Side-chain swaps in an antibody Fv against a dipteran thioredoxin

The binder covers a patch of thioredoxin, from Diptera, made up of an exposed tryptophan beside the active-site cysteines, an acidic helix and the neighbouring loops. All structures and outcomes described here come from a structural model, so they are plausible predictions that no measurement has verified.

Target sequence: MVYQVKDKADLDGQLTKAAGKLVVLDFFATWCGPCKMISPKLVELSAQYPDSVVILKIDVDDCEDIAMEYNISSMPTFVFLKNGDKIQEFAGANATRLEDVIKANI

Starting Fv: VH: QVQLVQSGSELKKPGASVKVSCKASGYTFTYFPIHWVRQAPGQGLEWMGWIDTKTGKPTYADDFKGRFVFSLDTSVSTAYLQISSLKAEDTAVYYCARNKVLRRVFAYWGQGTLVTVSS VL: DIVMTQSPLSLPVTPGEPASISCKSSQSLLDSGNGFNQLAWYLQKPGQSPQLLIYWASNRASGVPDRFSGSGSGTDFTLKISRVEAEDVGVYYCKQEYTGYAFGQGTKLEIK

Predicted starting complex, target first:
Amino acid sequence: MVYQVKDKADLDGQLTKAAGKLVVLDFFATWCGPCKMISPKLVELSAQYPDSVVILKIDVDDCEDIAMEYNISSMPTFVFLKNGDKIQEFAGANATRLEDVIKANI
Amino acid sequence: QVQLVQSGSELKKPGASVKVSCKASGYTFTYFPIHWVRQAPGQGLEWMGWIDTKTGKPTYADDFKGRFVFSLDTSVSTAYLQISSLKAEDTAVYYCARNKVLRRVFAYWGQGTLVTVSS
Amino acid sequence: DIVMTQSPLSLPVTPGEPASISCKSSQSLLDSGNGFNQLAWYLQKPGQSPQLLIYWASNRASGVPDRFSGSGSGTDFTLKISRVEAEDVGVYYCKQEYTGYAFGQGTKLEIK
Repeated sequence: MVYQVKDKADLDGQLTKAAGKLVVLDFFATWCGPCKMISPKLVELSAQYPDSVVILKIDVDDCEDIAMEYNISSMPTFVFLKNGDKIQEFAGANATRLEDVIKANI
Repeated sequence: QVQLVQSGSELKKPGASVKVSCKASGYTFTYFPIHWVRQAPGQGLEWMGWIDTKTGKPTYADDFKGRFVFSLDTSVSTAYLQISSLKAEDTAVYYCARNKVLRRVFAYWGQGTLVTVSS
Repeated sequence: DIVMTQSPLSLPVTPGEPASISCKSSQSLLDSGNGFNQLAWYLQKPGQSPQLLIYWASNRASGVPDRFSGSGSGTDFTLKISRVEAEDVGVYYCKQEYTGYAFGQGTKLEIK
């Protein structure tokens, strides 16, 4: 299940709800071609691991404060959290790497 | 929502000073610079420069090096434009503006402050 | 400094008809680092602050009707309105955002 975050308070609530699961933050923009290309893979991975992975999409234009908090400088950027701690981060629409990081941490 | 709210209009005499404020809300003030733009009556838009809200370092366009000073009060999320030794040609609407994340476009504008300099 | 030149400076238009505004820069606005042309279009309606219409030459800002479109690359850019409406009156500015910032002179669009 891929959920789009509304604001910072919503993100905090989603992170609390996802305790014990791997959280993937997908920082994207509607003007980002690579973000659009990898979006179907995120839907696929969310469906494969519904009990162990939560994927949260963050539109950098709607959630500028969250984007700045995470120091986002390019899109897409994927931030991997577990129990509130960042465990990994990378930029770029690398579907193989996205899947590998998810599998390694669930 | 992001808002930039500017101080009210000013009527000044030549030689005086004016300080225009731009109060930001709806975001973390130090995350984005504040730009200043001038529009003389009946004229186009002129970029005056910007101030880095994290460091307080101003950058001025060439035509605005001198009597124009940008400053901040981060405790109240406010940027200032001060113009000293006012001249009649300083009569204009002064706008503050902010860019979007990762883009240089001015997506958010203050309502403008009319400064009138007349004897 | 990059000089921005708009034409025409005055554009009377019959409602429902198309409009086209040209903007030329003295140097290329293509940023090799990100691949986007650093060109934006703004509309200033009577008595209002400017508002963003188009960024990176061809991307519509949020809430901008699809009758507005931007095109061009390098030094030559065009804003088109496919069918002008009464609410479109105002002054249109292009702005380069590559080295510093500079506005064109403005194009005043009026209903005739």

Residues are numbered sequentially along each chain, without an antibody numbering scheme. Binder residues are labelled heavy-chain or light-chain.

In the starting complex, heavy-chain R98 and K100 form salt bridges with target E64, and heavy-chain R103 forms one with target D61. Heavy-chain Y31 and F32 lie against target M68, while heavy-chain L102 and R103 and light-chain Y55 and W56 surround target W31. Each design is made from the baseline, the best sequence so far, and compared with it.

Design 1. The swap is light-chain E97D, in CDR-L3, where the glutamate has no lasting contact with the target. According to the prediction, it makes the binder no better or worse at holding the target. The aspartate also stays clear, so shortening this acidic side chain probably goes unfelt at the interface. The baseline is unchanged.

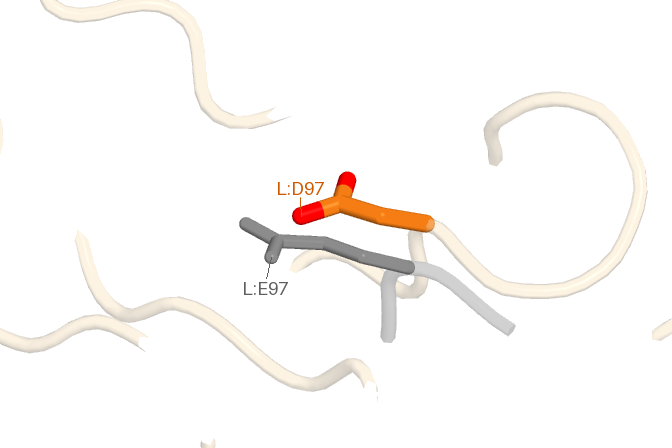
Light-chain E97D, with no target residue near enough to draw; close-ups show the old side chain in gray, the new one in orange and target residues in blue. Dashes in these pictures mark polar contacts in a single prediction; a bond that most other predictions lack is treated as absent in the text.

Design 2. Heavy-chain Y31E is combined with heavy-chain R98F. The tyrosine, in CDR-H1, rests on target M68, and the arginine pairs with target E64. This binder should bind the target far less avidly than the baseline. The model cannot place it reliably, so its contacts are unknown. Removing a positive charge and adding a negative one probably suits the acidic helix poorly, though the two effects cannot be separated. Both swaps are dropped.

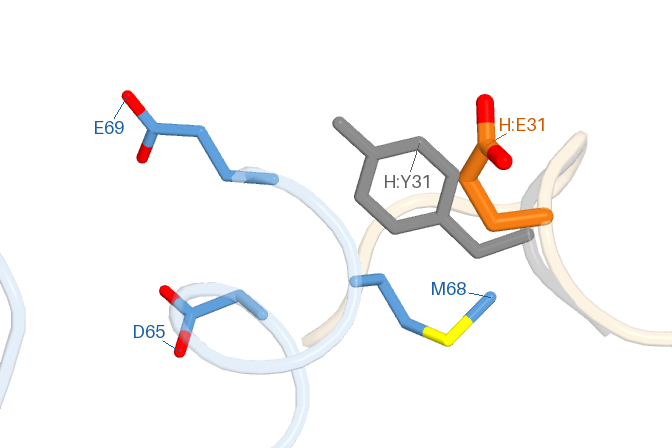
Heavy-chain Y31E, laid onto the earlier design's pose, with target D65, M68 and E69.

Design 3. The swaps are heavy-chain F32I and light-chain Y55L. The phenylalanine lies against target E64 and M68, and the framework tyrosine against target W31. The predicted outcome for engagement of the target is a loss, and neither is kept. The binding geometry becomes uncertain. Both replacements are hydrophobic, but a branched side chain may not supply the broad, flat face of a ring at one or both sites.

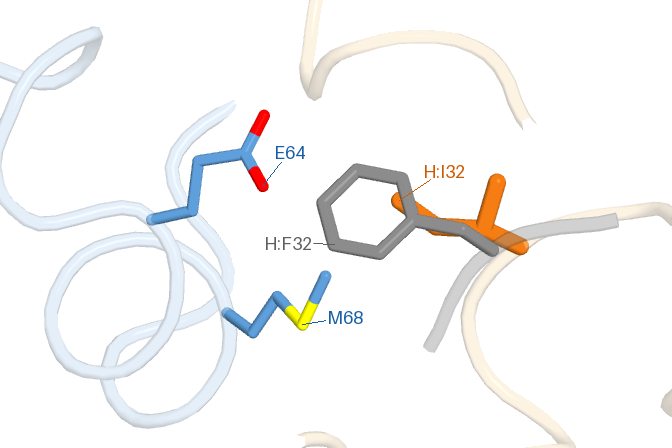
Heavy-chain F32I with target E64 and M68.

Design 4. Heavy-chain R103K accompanies light-chain N59D. The arginine leans on target W31 and forms a salt bridge with D61, while the CDR-L2 asparagine only grazes W31. According to the prediction, the pair makes the binder worse at holding the target, and the baseline stands. No dependable arrangement emerges. Lysine keeps the charge but lacks the flat guanidinium group that can both stack on a ring and pair with a carboxylate. The added aspartate could also be responsible.

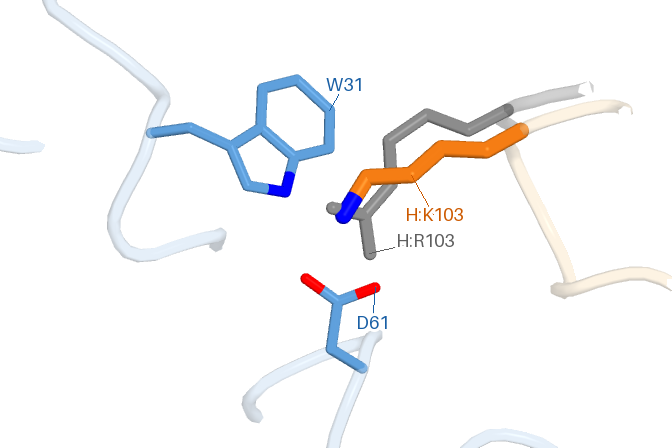
Heavy-chain R103K with target W31 and D61.

Design 5. Heavy-chain Y108N replaces a tyrosine at the end of CDR-H3 that hydrogen-bonds to target E64. The binder with this swap should bind much less avidly than the baseline, and it is set aside. Its position on the target is unresolved. Asparagine is probably too short to reach E64, and it also lacks a ring, which may help support the base of the loop.

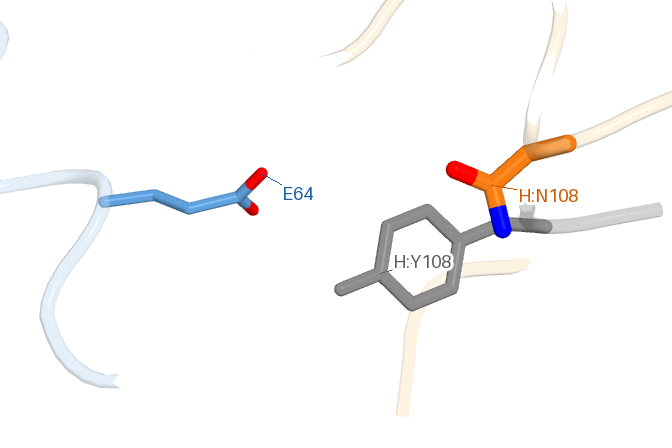
Heavy-chain Y108N with target E64.

Design 6. Heavy-chain F32W and R103Y alter the phenylalanine beside target E64 and M68 and the arginine that spans target W31 and D61. The computed outcome for engagement is a large loss, with no trustworthy model of the complex. Tyrosine cannot form the salt bridge to D61, and tryptophan may be too bulky for a site shaped around phenylalanine. Either could account for the result, and both are discarded.

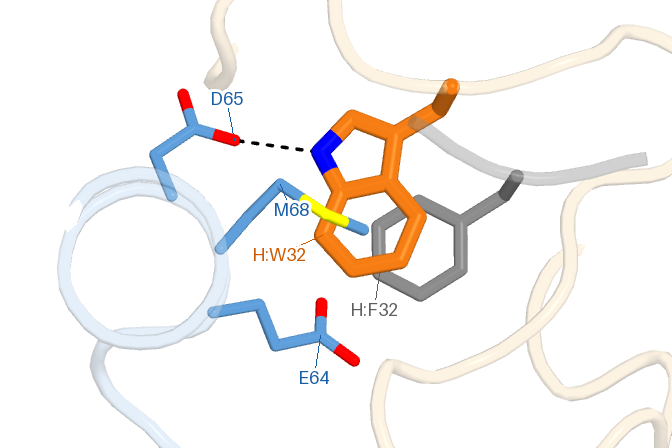
Heavy-chain F32W with target E64, D65 and M68.

Design 7. Heavy-chain Y31K is paired with heavy-chain K100H. The tyrosine covers target M68. The lysine lies along target D61 and E64, hydrogen-bonding to the backbone of the first and forming a salt bridge with the second. According to the prediction, these swaps make the binder far worse at holding the target, so the baseline remains. The model finds no convincing placement. Histidine is shorter than lysine and mostly neutral, and a positive charge at heavy-chain position 31 apparently does not make up for what the two swaps remove.

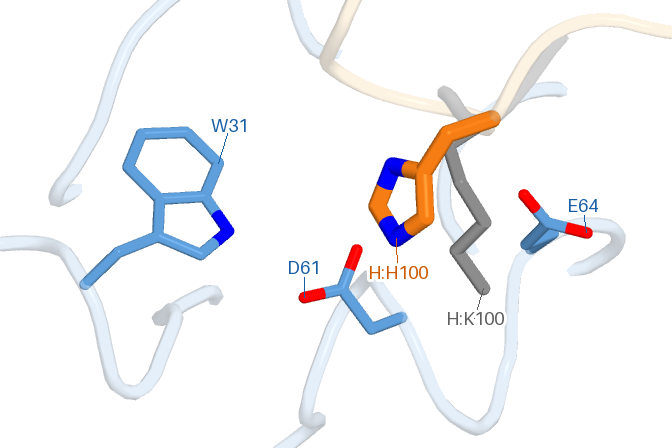
Heavy-chain K100H, laid onto the earlier design's pose, with target W31, D61 and E64.

Design 8. Light-chain Q38E changes a CDR-L1 glutamine that does not consistently reach the target. The binder should bind about as avidly as the baseline. The glutamate likewise finds no partner, and its charge is probably too far from the acidic patch to matter. It is not carried forward.

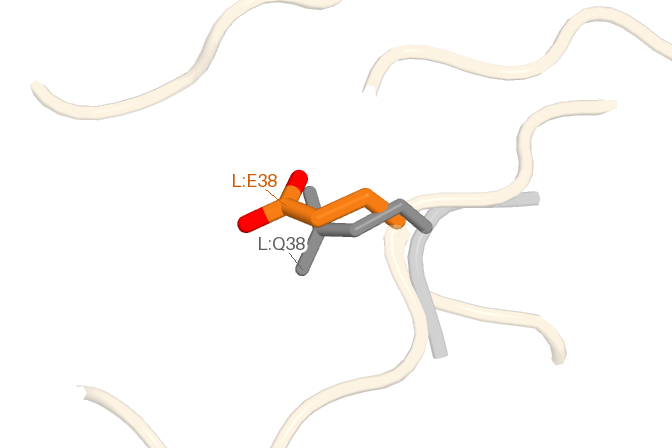
Light-chain Q38E, with no target residue within drawing range.

Design 9. Heavy-chain V101A and R103T both fall in CDR-H3. The valine sits against target V60 and E64, with a backbone hydrogen bond to E64, and the arginine engages target W31 and D61. The predicted outcome for engagement is a large loss, and the pair is rejected. The complex is too uncertain to assign contacts. The smaller side chains probably leave gaps, and threonine gives up the salt bridge, but the share due to each is unknown.

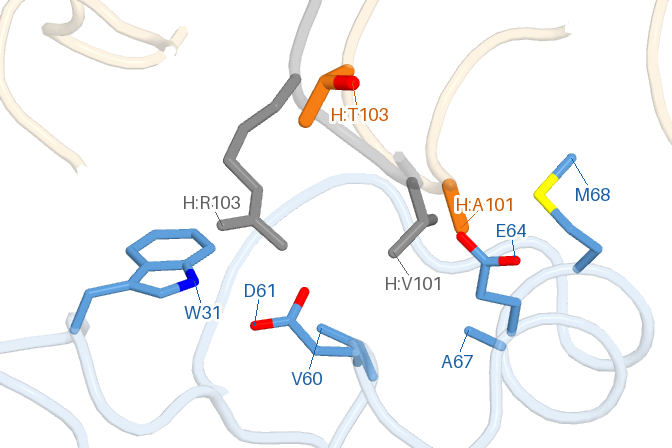
Heavy-chain V101A and R103T with target W31, V60, D61, E64, A67 and M68.

Design 10. Heavy-chain Y31I, made alone, replaces the tyrosine over target M68. According to the prediction, it makes the binder much worse at holding the target, and the tyrosine stays. No reliable binding mode is found. Hydrophobicity alone appears insufficient here. Methionine associates well with aromatic rings, and the loss of that pairing would also fit the designs carrying glutamate or lysine at this position.

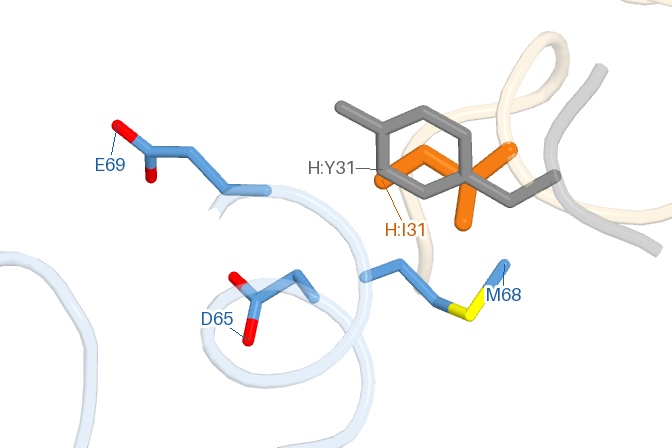
Heavy-chain Y31I with target D65, M68 and E69.

Design 11. Heavy-chain N99T changes a CDR-H3 asparagine that only brushes target E64. The binder with this swap should bind more avidly than the baseline, and it becomes the new baseline. Threonine is just as marginal to E64, so the contacts do not explain the gain. Its branched side chain may steady the loop between heavy-chain R98 and K100.

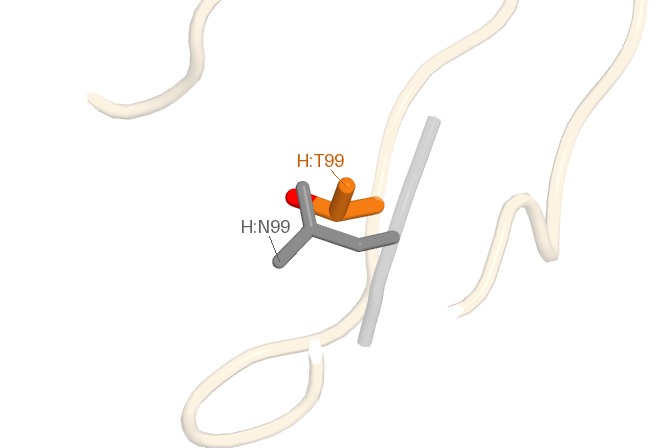
Heavy-chain N99T, with no target residue close enough to show.

Design 12. Heavy-chain R98Q is combined with light-chain Y55I. The arginine forms a salt bridge with target E64, and the tyrosine flanks target W31. The modelled outcome for engagement is a large loss, and neither swap is retained. The model cannot settle on an interface. As in designs 2 and 3, losing the charge at the first site or the ring at the second is a plausible cause, though neither is tested alone.

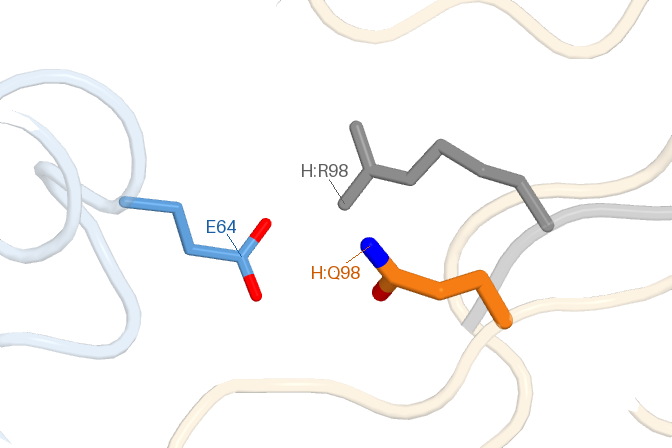
Heavy-chain R98Q with target E64.

Design 13. Light-chain T99S alters a CDR-L3 threonine that makes no regular contact with the target. According to the prediction, it leaves the binder about equally good at holding the target, and the baseline is kept. Serine remains outside the interface, where the missing methyl group seems unimportant.

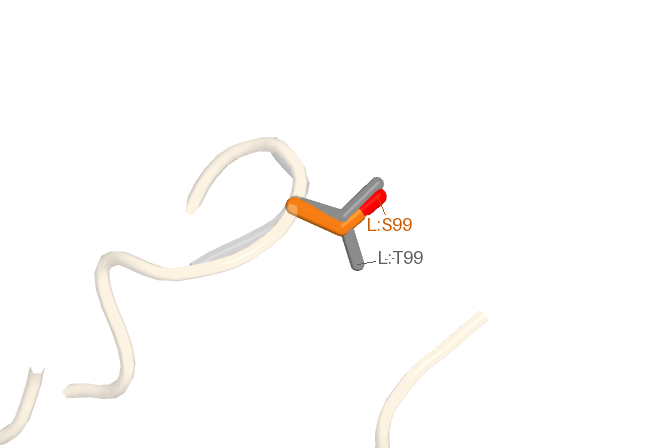
Light-chain T99S, with no target residue near enough to appear.

Design 14. The swaps are heavy-chain L102G and light-chain F36R. In this baseline the leucine rests against target S73 and M75, and the CDR-L1 phenylalanine has no persistent target contact. The binder should bind far less avidly than the baseline, and both are dropped. Its placement is unreliable. Glycine removes the side chain facing the target loop and may loosen CDR-H3, although a contribution from the arginine cannot be excluded.

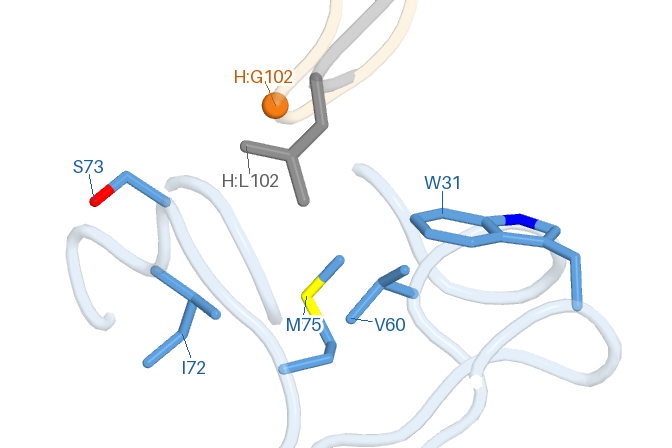
Heavy-chain L102G with target W31, V60, I72, S73 and M75.

Design 15. Heavy-chain V105D accompanies light-chain W56M. The CDR-H3 valine has no stable target contact, and the CDR-L2 tryptophan lies against target W31. The predicted outcome for engagement is a large improvement, and both swaps enter the baseline. Methionine keeps the contact with W31, while the aspartate stays off the target. Heavy-chain V101 now reaches target A67 and heavy-chain L102 reaches S74, as heavy-chain Y31 loses a contact with D65. A flexible methionine may let the binder settle more closely, or the aspartate may shape CDR-H3 from within; the credit cannot be divided.

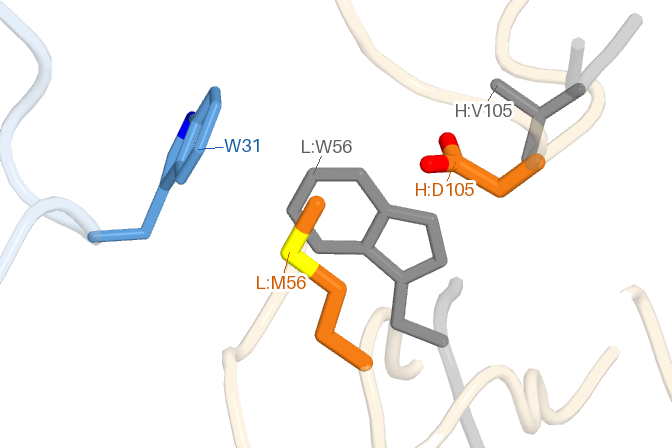
Light-chain W56M and heavy-chain V105D with target W31.

Design 16. Heavy-chain L102Y replaces the leucine that now touches target S73, S74 and M75. According to the prediction, it makes the binder no better or worse at holding the target. The tyrosine contacts target W31, V60, A67, I72 and M75 and hydrogen-bonds to the I72 backbone, and heavy-chain R103 lies closer against D61. However, heavy-chain F32 leaves target M68, and heavy-chain K100 loses both its packing and its salt bridge with E64. The gains and losses seem to cancel, and the baseline keeps leucine.

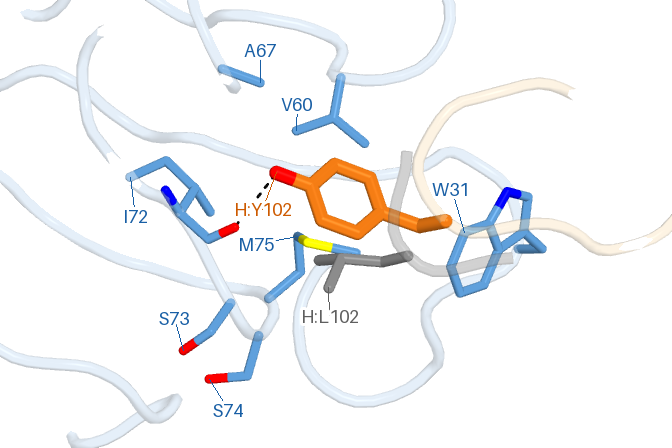
Heavy-chain L102Y with target W31, V60, A67, I72, S73, S74 and M75.

Design 17. Heavy-chain Y108H is paired with light-chain F36Y. In the current baseline the tyrosine only skims target E64, and the phenylalanine has come to rest on target W31. The binder should bind more avidly than the baseline, and both swaps are adopted. Light-chain Y36 preserves the W31 contact, while the histidine has no lasting partner on the target, so the contacts offer no clear cause. Unlike the asparagine of design 5, histidine retains a ring that may support the loop, and the hydrogen bond to E64 has already faded in this baseline.

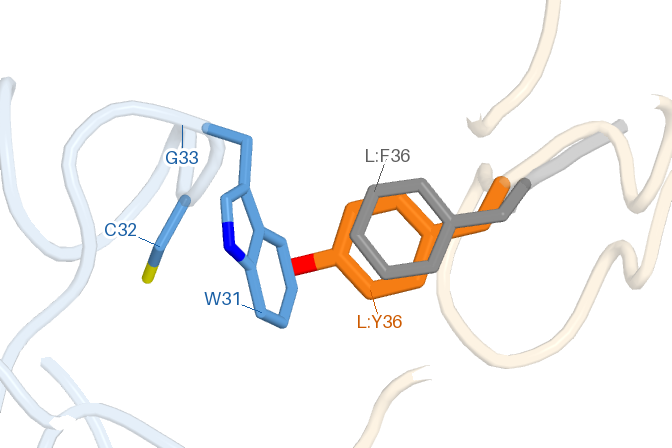
Light-chain F36Y with target W31, C32 and G33.

Design 18. Heavy-chain V101L is combined with light-chain Y36V. The valine contacts target V60, E64, A67 and M68 and makes a backbone hydrogen bond to E64, while the tyrosine lies against target W31. The computed outcome for engagement is a loss, and the baseline is retained. Leucine keeps the hydrogen bond and the contacts with E64, A67 and M68 but loses V60, and light-chain V36 falls short of W31. A poorer fit at either site may be responsible.

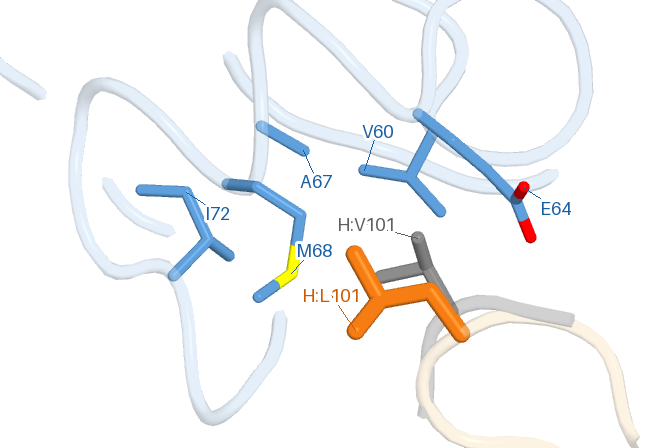
Heavy-chain V101L with target V60, E64, A67, M68 and I72.

The best design overall is design 17, which carries heavy-chain N99T, V105D and Y108H and light-chain F36Y and W56M. It is predicted to bind far better than the starting Fv, and its interface is modelled with confidence.

Final Fv: VH: QVQLVQSGSELKKPGASVKVSCKASGYTFTYFPIHWVRQAPGQGLEWMGWIDTKTGKPTYADDFKGRFVFSLDTSVSTAYLQISSLKAEDTAVYYCARTKVLRRDFAHWGQGTLVTVSS VL: DIVMTQSPLSLPVTPGEPASISCKSSQSLLDSGNGYNQLAWYLQKPGQSPQLLIYMASNRASGVPDRFSGSGSGTDFTLKISRVEAEDVGVYYCKQEYTGYAFGQGTKLEIK

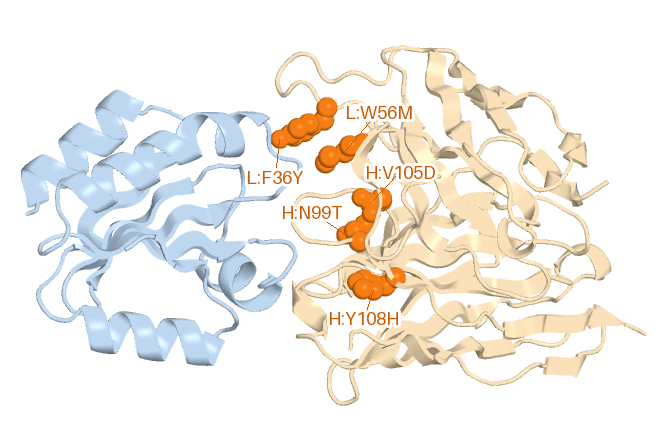
The whole final complex, with the target in pale blue, the binder in pale orange and the side chains that differ from the start as orange spheres.

The predictions favor a binder that meets target D61 and E64 with long, positively charged side chains: arginine at heavy-chain 98 and 103 and lysine at heavy-chain 100. Along the helix they favor tyrosine at heavy-chain 31 over target M68, phenylalanine at heavy-chain 32 beside E64, and a compact valine at heavy-chain 101. The target loop from S73 to M75 appears to need a substantial hydrophobic side chain at heavy-chain 102, where leucine and tyrosine fare alike. Around target W31, the favored set is tyrosine at light-chain 36 and 55 with methionine at light-chain 56. Threonine at heavy-chain 99, aspartate at 105 and histidine at 108 complete the best design with little direct contact.

The predictions argue against removing the salt bridges, replacing the rings at heavy-chain 31 and 32 or light-chain 36 and 55 with aliphatic side chains, and cutting heavy-chain 101, 102 or 108 down to small residues. Much of this rests on paired swaps, and only heavy-chain Y31I and Y108N are predicted losses in isolation. Conservative swaps at light-chain 38, 97 and 99, away from the target, are expected to change little.